# Tuning a nanobody against a formate dehydrogenase subunit

The target is the F4B subunit of formate dehydrogenase from Rhizobium, or possibly one domain of it.

Target sequence: MSGHHHDAEAFLALVEQKRGQDTQRTPIQAAILTALELGIANDSRTFSRLLGISHALVLRELTALTERGDALHIVKRDERTLRTHYEPLAGAHPRTACINI

The binder is a nanobody of 121 residues.

Starting sequence: QVQLVESGGGLVQAGGSLRLSCAASGYTLGLFAVGWFRQAPGKEREGVAAMHLVEGTTLYADSVKGRFTISRDKGKNTVYLQMDSLKPEDTATYYCAAARSFDDLPNSDHWGQGTQVTVSS

Predicted structure:
């Protein structure tokens, strides 16, 4: 985890905004997408560690997100650890420069 | 430089209610497990209630279940403890703490100064 610092309250506000945009998303699903858009996590283990949410629960929510097929796709999965890497669907949203560092 | 500030403590008669607030500022991402602890004179600090601000999961000590409710404002990291049906044995200094997970809360590096709750018989 290198150099990314974001205000916790700002993160929570973005999660709630994303839930307002799609009422079918769980709080964890919205948080996965928010972290992805901010560039602070793009795999299940990093997200689990950063947010203090169990890896098993993160994987369950990722499966639900991919089954909808409208926000992200799986790039790879480590078969031994189940660490799962994901990316936004092509053309989904722009990155912002404020995410890095 | 995380700051946690409790408020809402005071003196109340048995059977009464109080609402505590924990306002958090100045911390990095991931301190989303927030909990209330209490300590009476001569006793060890004990967990009362906890919440994960993203998952929404809550935990309560058996001694307060049904009487205390932890909650939060949506999109914020302000956390509340509604205390109803208060008893003299609830008298203590109440602290909020923040950590990355529920398991880390008892040994958190981030605690408020505490707010006194006194329940008279």
């Amino acid at each position: 985890m290198s150099g990314h610092h974001h205000d916790a309250e700002a993160f929570l506000a973005l999660v709630e905004q994303k839930r307002g945009q799609d009422t079918q998303r769980t709080p964890i699903q919205a948080a996965i997408l928010t972290a992805l858009e901010l560039g602070i996590a793009n795999d299940s283990r990093t997200f689990s560690r950063l947010l203090g949410i169990s890896h098993a629960l993160v994987l369950r929510e990722l499966t639900a997100l991919t089954e909808r097929g409208d926000a992200l796709h799986i790039v790879k999965r480590d078969e031994r650890t189940l660490r799962t890497h994901y990316e936004p669907l092509a053309g989904a949203h722009p990155r912002t420069a404020c995410i890095n560092i | 430089q995380v700051q946690l500030v409790e408020s809402g403590g005071g003196l109340v008669q048995a059977g009464g209610s109080l609402r505590l607030s924990c306002a958090a500022s100045g911390y990095t991402l991931g301190l989303f497990a927030v909990g209330w602890f209490r300590q009476a004179p001569g006793k060890e600090r004990e967990g009362v209630a906890a919440m994960h601000l993203v998952e929404g999961t809550t935990l309560y000590a058996d001694s307060v279940k049904g009487r205390f409710t932890i909650s939060r404002d949506k999109g914020k990291n302000t956390v509340y403890l509604q205390m109803d049906s208060l008893k003299p044995e609830d008298t203590a200094t109440y602290y909020c703490a923040a950590a990355r997970s529920f398991d880390d809360l008892p040994n958190s590096d981030h605690w408020g100064q505490g707010t006194q709750v006194t329940v008279s018989s």

The site is mostly helical, with hydrophobic target residues such as Phe11, Leu12, Leu50, Leu51 and Ile53 and charged ones such as Glu16 and Arg19. Numbering runs sequentially along each chain, without an antibody scheme.

All structures and binding effects here are computed, and none is measured. Each mutant is made from, and compared with, the best design so far, called the incumbent. Mutations are always in the binder.

## Mutant 1

Q: What does His52Met + Arg100Thr do?

A: It ranks far lower, with no reliable pose. In the incumbent, His52 in CDR2 hydrogen-bonds to the backbone of target Leu51 and rests against target Ile53, while Arg100 in CDR3 bonds to the backbone of target Leu50. Both bonding side chains are replaced, so neither mutation can be blamed alone.

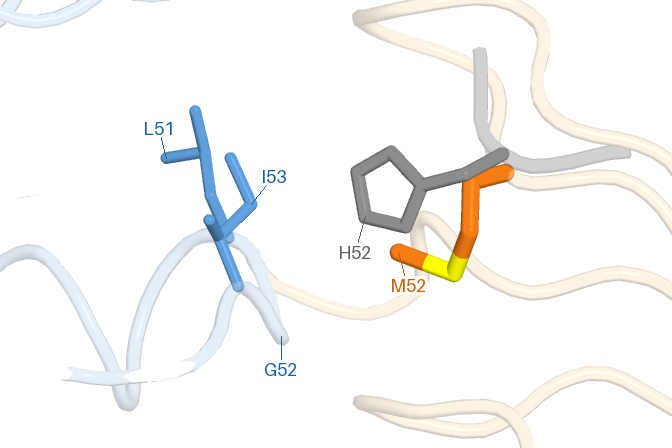
His52Met beside target Leu51, Gly52 and Ile53, with the old side chain gray, the new one orange and the target's residues blue. Throughout, dashed lines are the polar contacts of just the one model drawn; the text follows the consensus of the predictions, so the two can differ.

## Mutant 2

Q: How does Tyr27Phe + Gly56Glu fare?

A: Predicted binding is stronger, and this becomes the incumbent. In CDR1, Tyr27 lies against target Ala8, whereas Phe27 makes a backbone-to-backbone hydrogen bond with it. In CDR2, Gly56 has no lasting contact, but Glu56 forms a salt bridge with target Arg19 and touches target Pro27. Charge pairing plausibly helps, though either mutation could contribute.

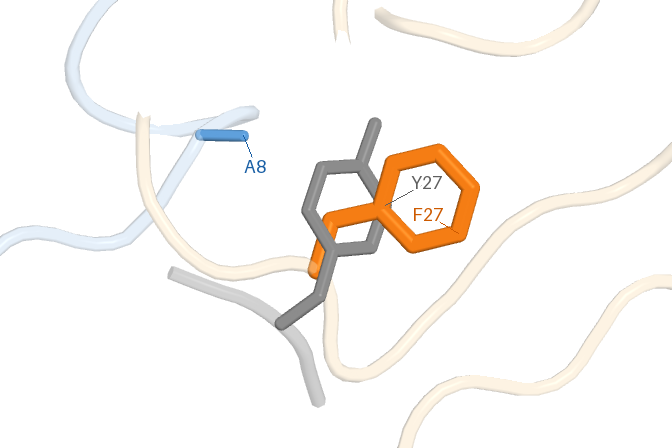
Tyr27Phe beside target Ala8.

## Mutant 3

Q: What follows from Leu29Phe in CDR1?

A: The mutant ranks higher and is kept. Like leucine, Phe29 contacts target Phe11 and Ile40, and it adds target Leu51, which binder Val54 now reaches too. Contact with target His6 disappears in this model, as do hydrogen bonds from binder Phe27 and Arg100. Fuller filling of the hydrophobic patch probably outweighs those losses.

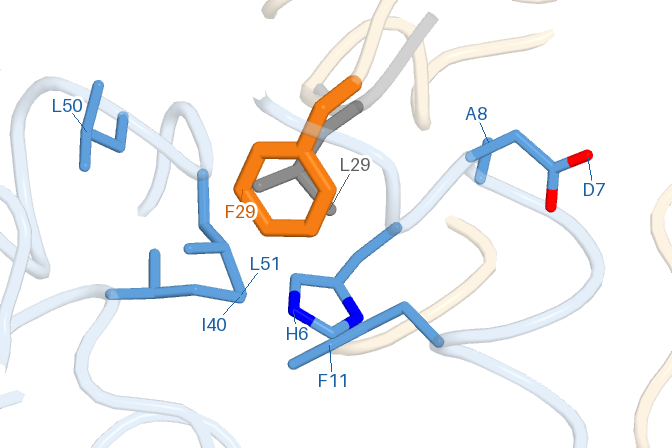
Leu29Phe among target Phe11, Ile40 and Leu51.

## Mutant 4

Q: What is the effect of Glu56Tyr?

A: Predicted binding weakens. Tyrosine keeps the contact with target Pro27 and hydrogen-bonds to target Glu16, removing a clash of like charges there. However, it gives up the salt bridge to target Arg19, which appears to be worth more.

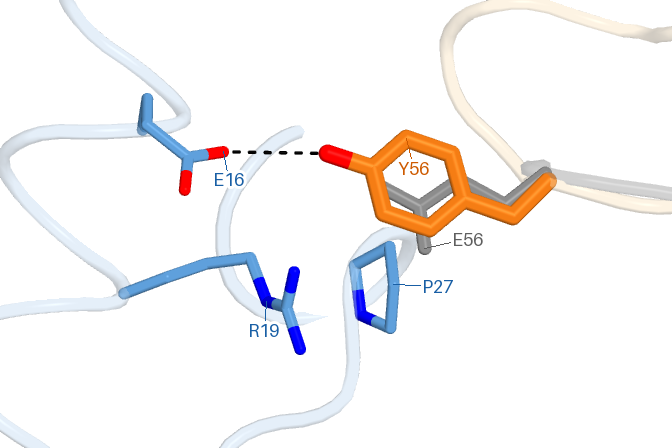
Glu56Tyr near target Glu16, Arg19 and Pro27.

## Mutant 5

Q: How does His52Val compare?

A: It ranks much lower and yields no dependable pose. Valine's side chain cannot hydrogen-bond to the backbone of target Leu51 and has less reach toward target Ile53. This single mutation points to His52 as an anchor.

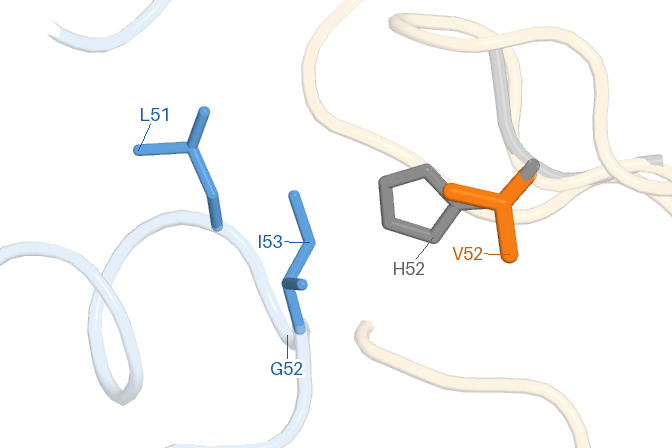
His52Val laid onto the incumbent's pose, by target Leu51, Gly52 and Ile53.

## Mutant 6

Q: What happens with Glu56Asp?

A: The ranking hardly moves, and Glu56 stays. The shorter aspartate still pairs with target Arg19 and touches target Pro27, suggesting that negative charge matters more here than length.

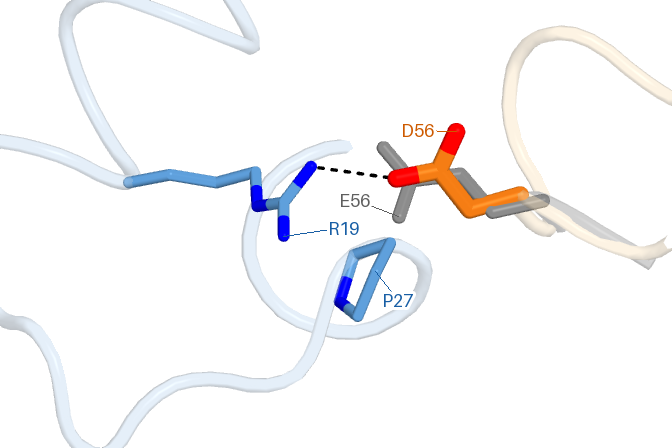
Glu56Asp beside target Arg19 and Pro27.

## Mutant 7

Q: Where does His52Asn + Glu55Val rank?

A: It ranks lower than the incumbent. Asn52 preserves the hydrogen bond to target Leu51 but loses target Ile53. In CDR2, Val55 keeps glutamate's contacts with target Ile28 and Ile53 but misses target Leu57. Binder Val54 shifts toward target Phe11 and Leu12, and binder Phe29 leaves target Leu51. Looser packing from either shorter side chain may be responsible.

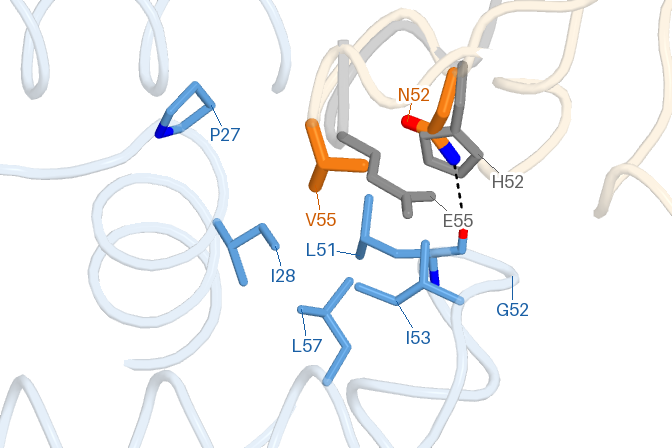
His52Asn + Glu55Val near target Ile28, Leu51, Ile53 and Leu57.

## Mutant 8

Q: What comes of Phe29Tyr + His52Tyr?

A: Predicted binding is far weaker. Tyr52 retains histidine's contacts with target Leu51 and Ile53. Tyr29 loses target Leu51, but bonds to the backbone of target His6 and spreads onto target Asp7, Ala8 and Leu50. Binder Phe32, Val54 and Glu55 lose some packing, so the larger rings may displace their neighbours. The contacts do not explain so large a drop.

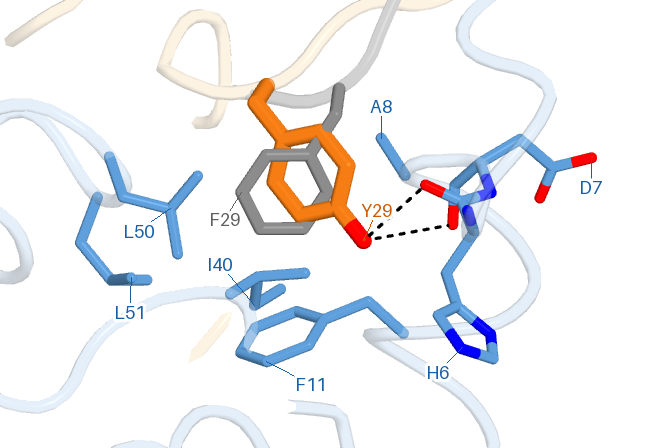
Phe29Tyr among target His6, Phe11, Ile40 and Leu51.

## Mutant 9

Q: What does Arg100Asn + Ser101Asp in CDR3 do?

A: This pair ranks higher and is carried forward. Asn100 bonds to the backbone of target Arg49, where arginine bonded to that of target Leu50. Asp101 settles against target Gly52, which serine only grazed, and binder His52 gains a bond to that glycine's backbone. The loop seems to fit more closely, though the credit cannot be divided.

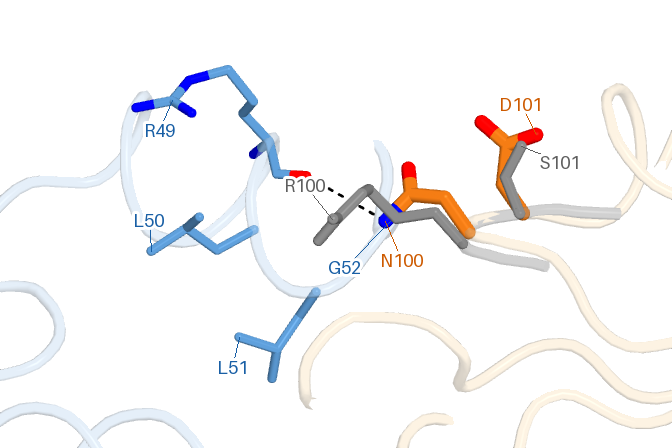
Arg100Asn + Ser101Asp along target Arg49, Leu50, Leu51 and Gly52.

## Mutant 10

Q: How does Phe29Met + Asn100Leu perform?

A: Predicted binding is weaker. Met29 keeps target Phe11 and Leu50 but drops target His6, Ile40 and Leu51, all touched by the ring in the current incumbent. Leu100 leans on target Gly52 but cannot replace asparagine's hydrogen bond. Either loss could account for the result.

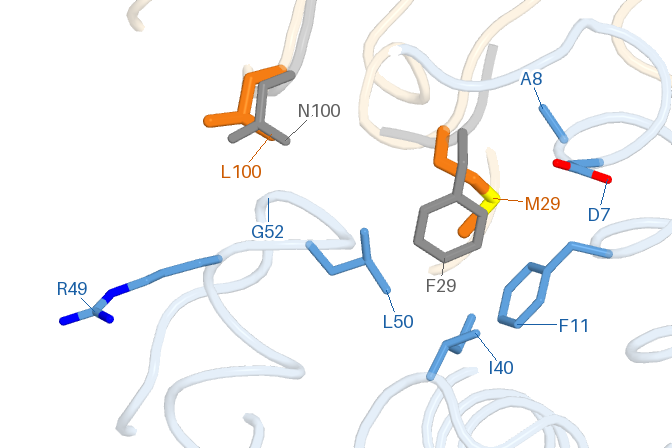
Phe29Met + Asn100Leu near target Phe11, Ile40, Arg49, Leu50 and Gly52.

## Mutant 11

Q: What about Gly30Phe + His52Thr?

A: The mutant ranks far lower, and its placement is uncertain. Gly30 in CDR1 only brushes target Leu50, and there may be no room for a ring. Threonine may also be too short to reproduce histidine's bonds to the backbone of target Leu51 and Gly52.

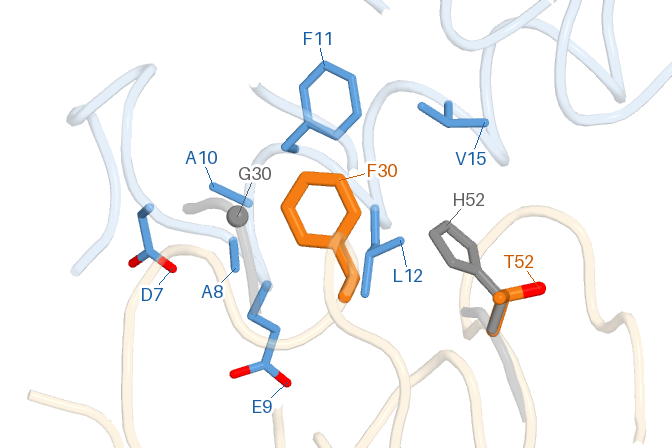
Gly30Phe + His52Thr laid onto the incumbent's pose, with target Ala8, Phe11 and Leu12.

## Mutant 12

Q: What results from Phe29Tyr + Val54Tyr?

A: Predicted binding is much weaker, with no trustworthy pose. Phe29 and Val54 both touch target Leu51 in the incumbent, so two larger, hydroxyl-bearing side chains may crowd that hydrophobic spot. Both Tyr29 mutants fare poorly, but each carries a second mutation.

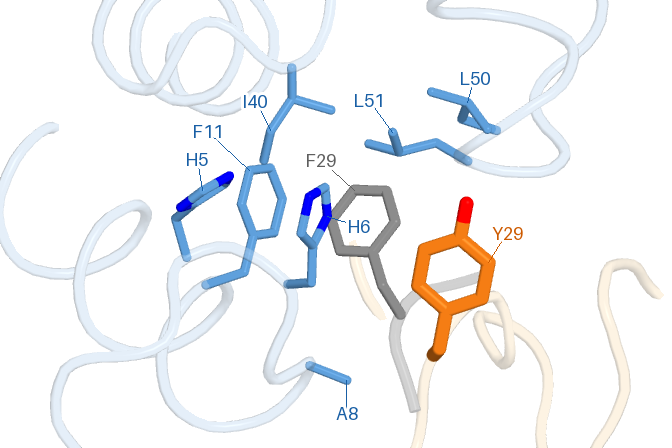
Phe29Tyr laid onto the incumbent's pose, among target Phe11, Ile40 and Leu51.

## Mutant 13

Q: How does Glu55Gln affect the design?

A: Predicted binding is essentially unchanged, so Glu55 remains. Glutamine keeps target Ile28 and exchanges target Ile53 for Leu57. The position seems to supply packing, with little need for charge.

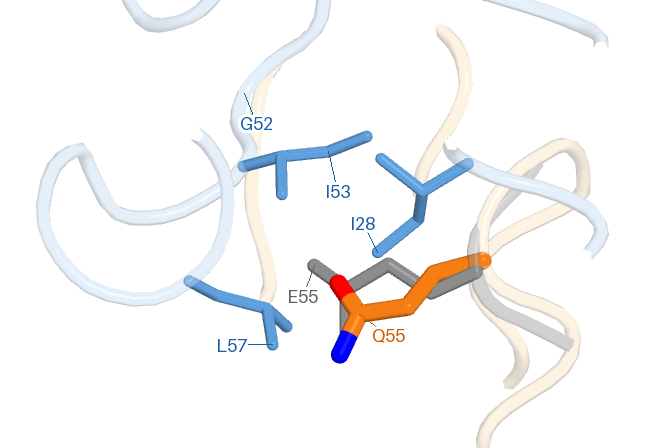
Glu55Gln beside target Ile28, Ile53 and Leu57.

## Mutant 14

Q: What does Phe32Ser in CDR1 do?

A: It ranks far lower, and no convincing pose emerges. Phe32 nestles among target Ala8, Phe11, Leu12 and Leu51. Small, polar serine presumably leaves this hydrophobic hollow unfilled.

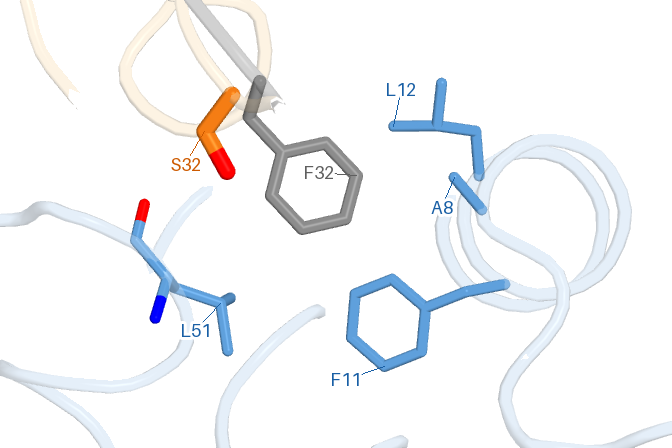
Phe32Ser laid onto the incumbent's pose, among target Ala8, Phe11, Leu12 and Leu51.

## Mutant 15

Q: How does Gly30Asp fare?

A: Predicted binding is far weaker, without a reliable pose. Aspartate brings bulk and charge to where glycine skims nonpolar target Leu50, and both may be unwelcome.

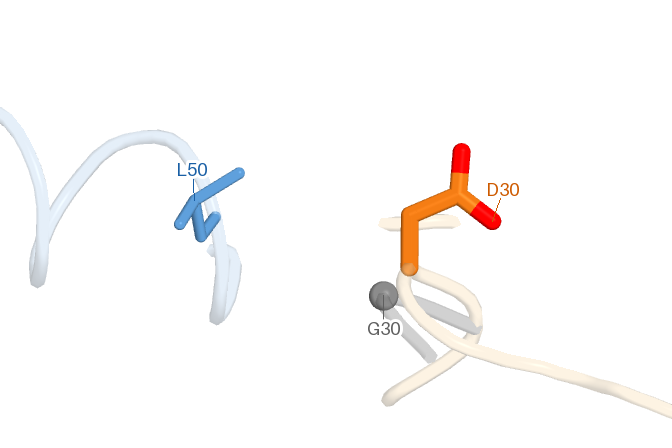
Gly30Asp laid onto the incumbent's pose, beside target Leu50.

## Mutant 16

Q: What is the effect of Gly30Ala?

A: This ranks lower, though less severely than Gly30Asp. Alanine grazes target Leu50 just as glycine does, so the contacts offer no explanation. The loop may need glycine's small size or backbone freedom.

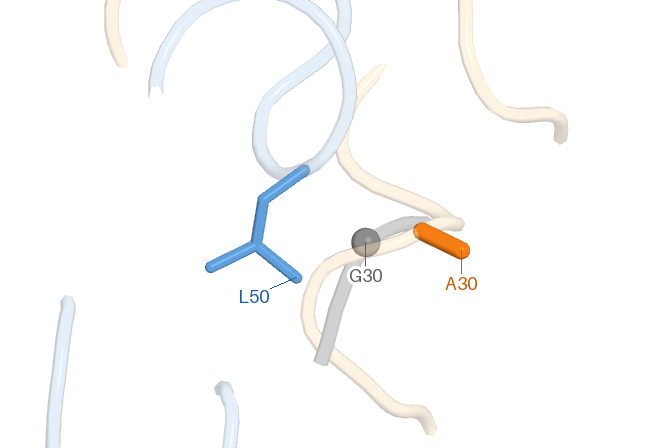
Gly30Ala beside target Leu50.

## Mutant 17

Q: Where does Phe27Met rank?

A: It ranks higher and takes over as incumbent. Met27 keeps the backbone hydrogen bond that Phe27 currently makes with target Ala8, but loses the ring's packing there. Binder Lys74 also nears the like charge of target Arg19. Neither change explains the gain, although the ring is evidently dispensable.

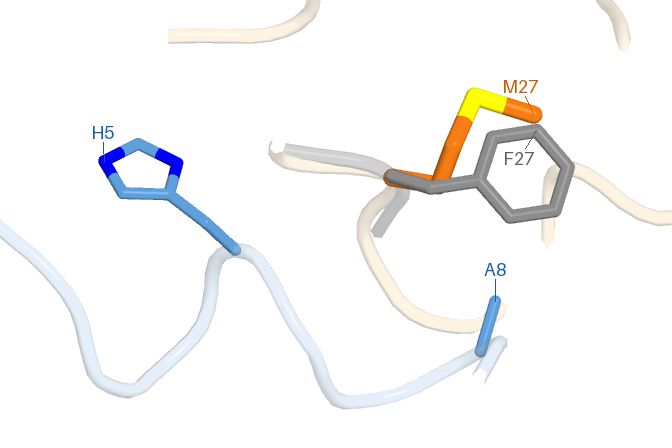
Phe27Met near target His5 and Ala8.

## Mutant 18

Q: What follows from Asn100Tyr?

A: Predicted binding becomes much weaker. In this incumbent, Asn100 bonds to the backbone of target Leu50. Tyrosine only skims target Gly52, and binder His52 loses its own bond to that residue. The bulky ring probably disrupts the fit along this stretch of backbone.

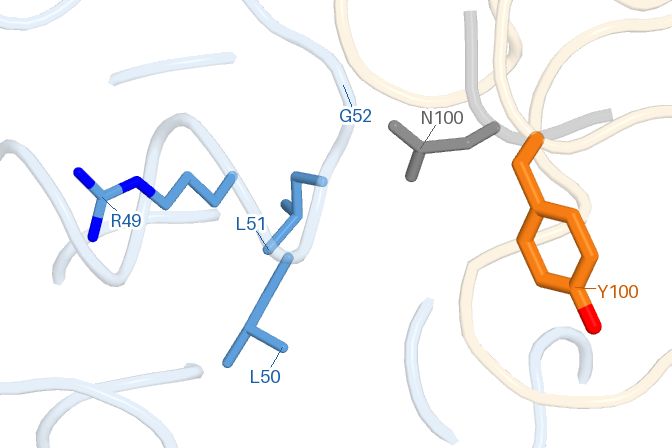
Asn100Tyr beside target Arg49, Leu50, Leu51 and Gly52.

## Mutant 19

Q: How does Leu53Phe + Asn100Thr compare?

A: The pair ranks lower. In CDR2, Phe53 rests on target Leu12 as leucine does. Thr100 makes only faint contact with target Arg49 through Gly52 and loses the hydrogen bond. That loss is a likely cause, but the mutations are not separated.

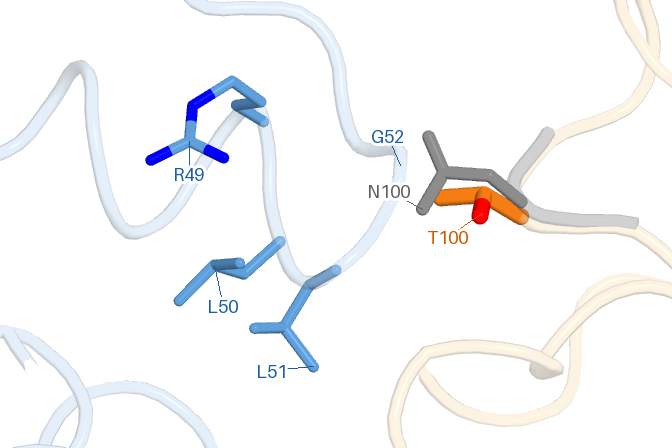
Asn100Thr beside target Arg49, Leu50, Leu51 and Gly52.

## The final design

Mutant 17 is the best overall, carrying Tyr27Met + Leu29Phe + Gly56Glu + Arg100Asn + Ser101Asp relative to the start. It ranks far higher than the starting design, and its interface is predicted with confidence.

Final sequence: QVQLVESGGGLVQAGGSLRLSCAASGMTFGLFAVGWFRQAPGKEREGVAAMHLVEETTLYADSVKGRFTISRDKGKNTVYLQMDSLKPEDTATYYCAAANDFDDLPNSDHWGQGTQVTVSS

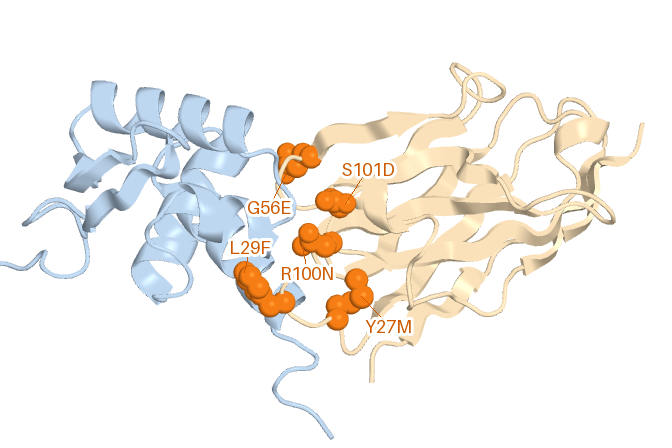
The final complex, with the target pale blue, the binder pale orange and side chains that differ from the start as orange spheres.

## What this target wants

The predictions favor phenylalanine at binder positions 29 and 32, covering the hydrophobic patch around target Phe11 and Leu51, with glycine at 30 and methionine over phenylalanine at 27. Binder Leu53, Val54 and Glu55 extend the packing, and glutamine serves about equally at 55.

Along the target backbone from Arg49 to Gly52, they favor well-placed hydrogen-bond donors: binder His52, which also packs against target Ile53, and Asn100, accompanied by Asp101. Binder position 56 does best with an acid, long or short, facing target Arg19.

They disfavor replacing binder His52, enlarging Gly30, putting a small polar residue at 32, and tyrosine at 56 or 100. Tyrosine at 29 is also suspect, though it is tested only alongside other mutations.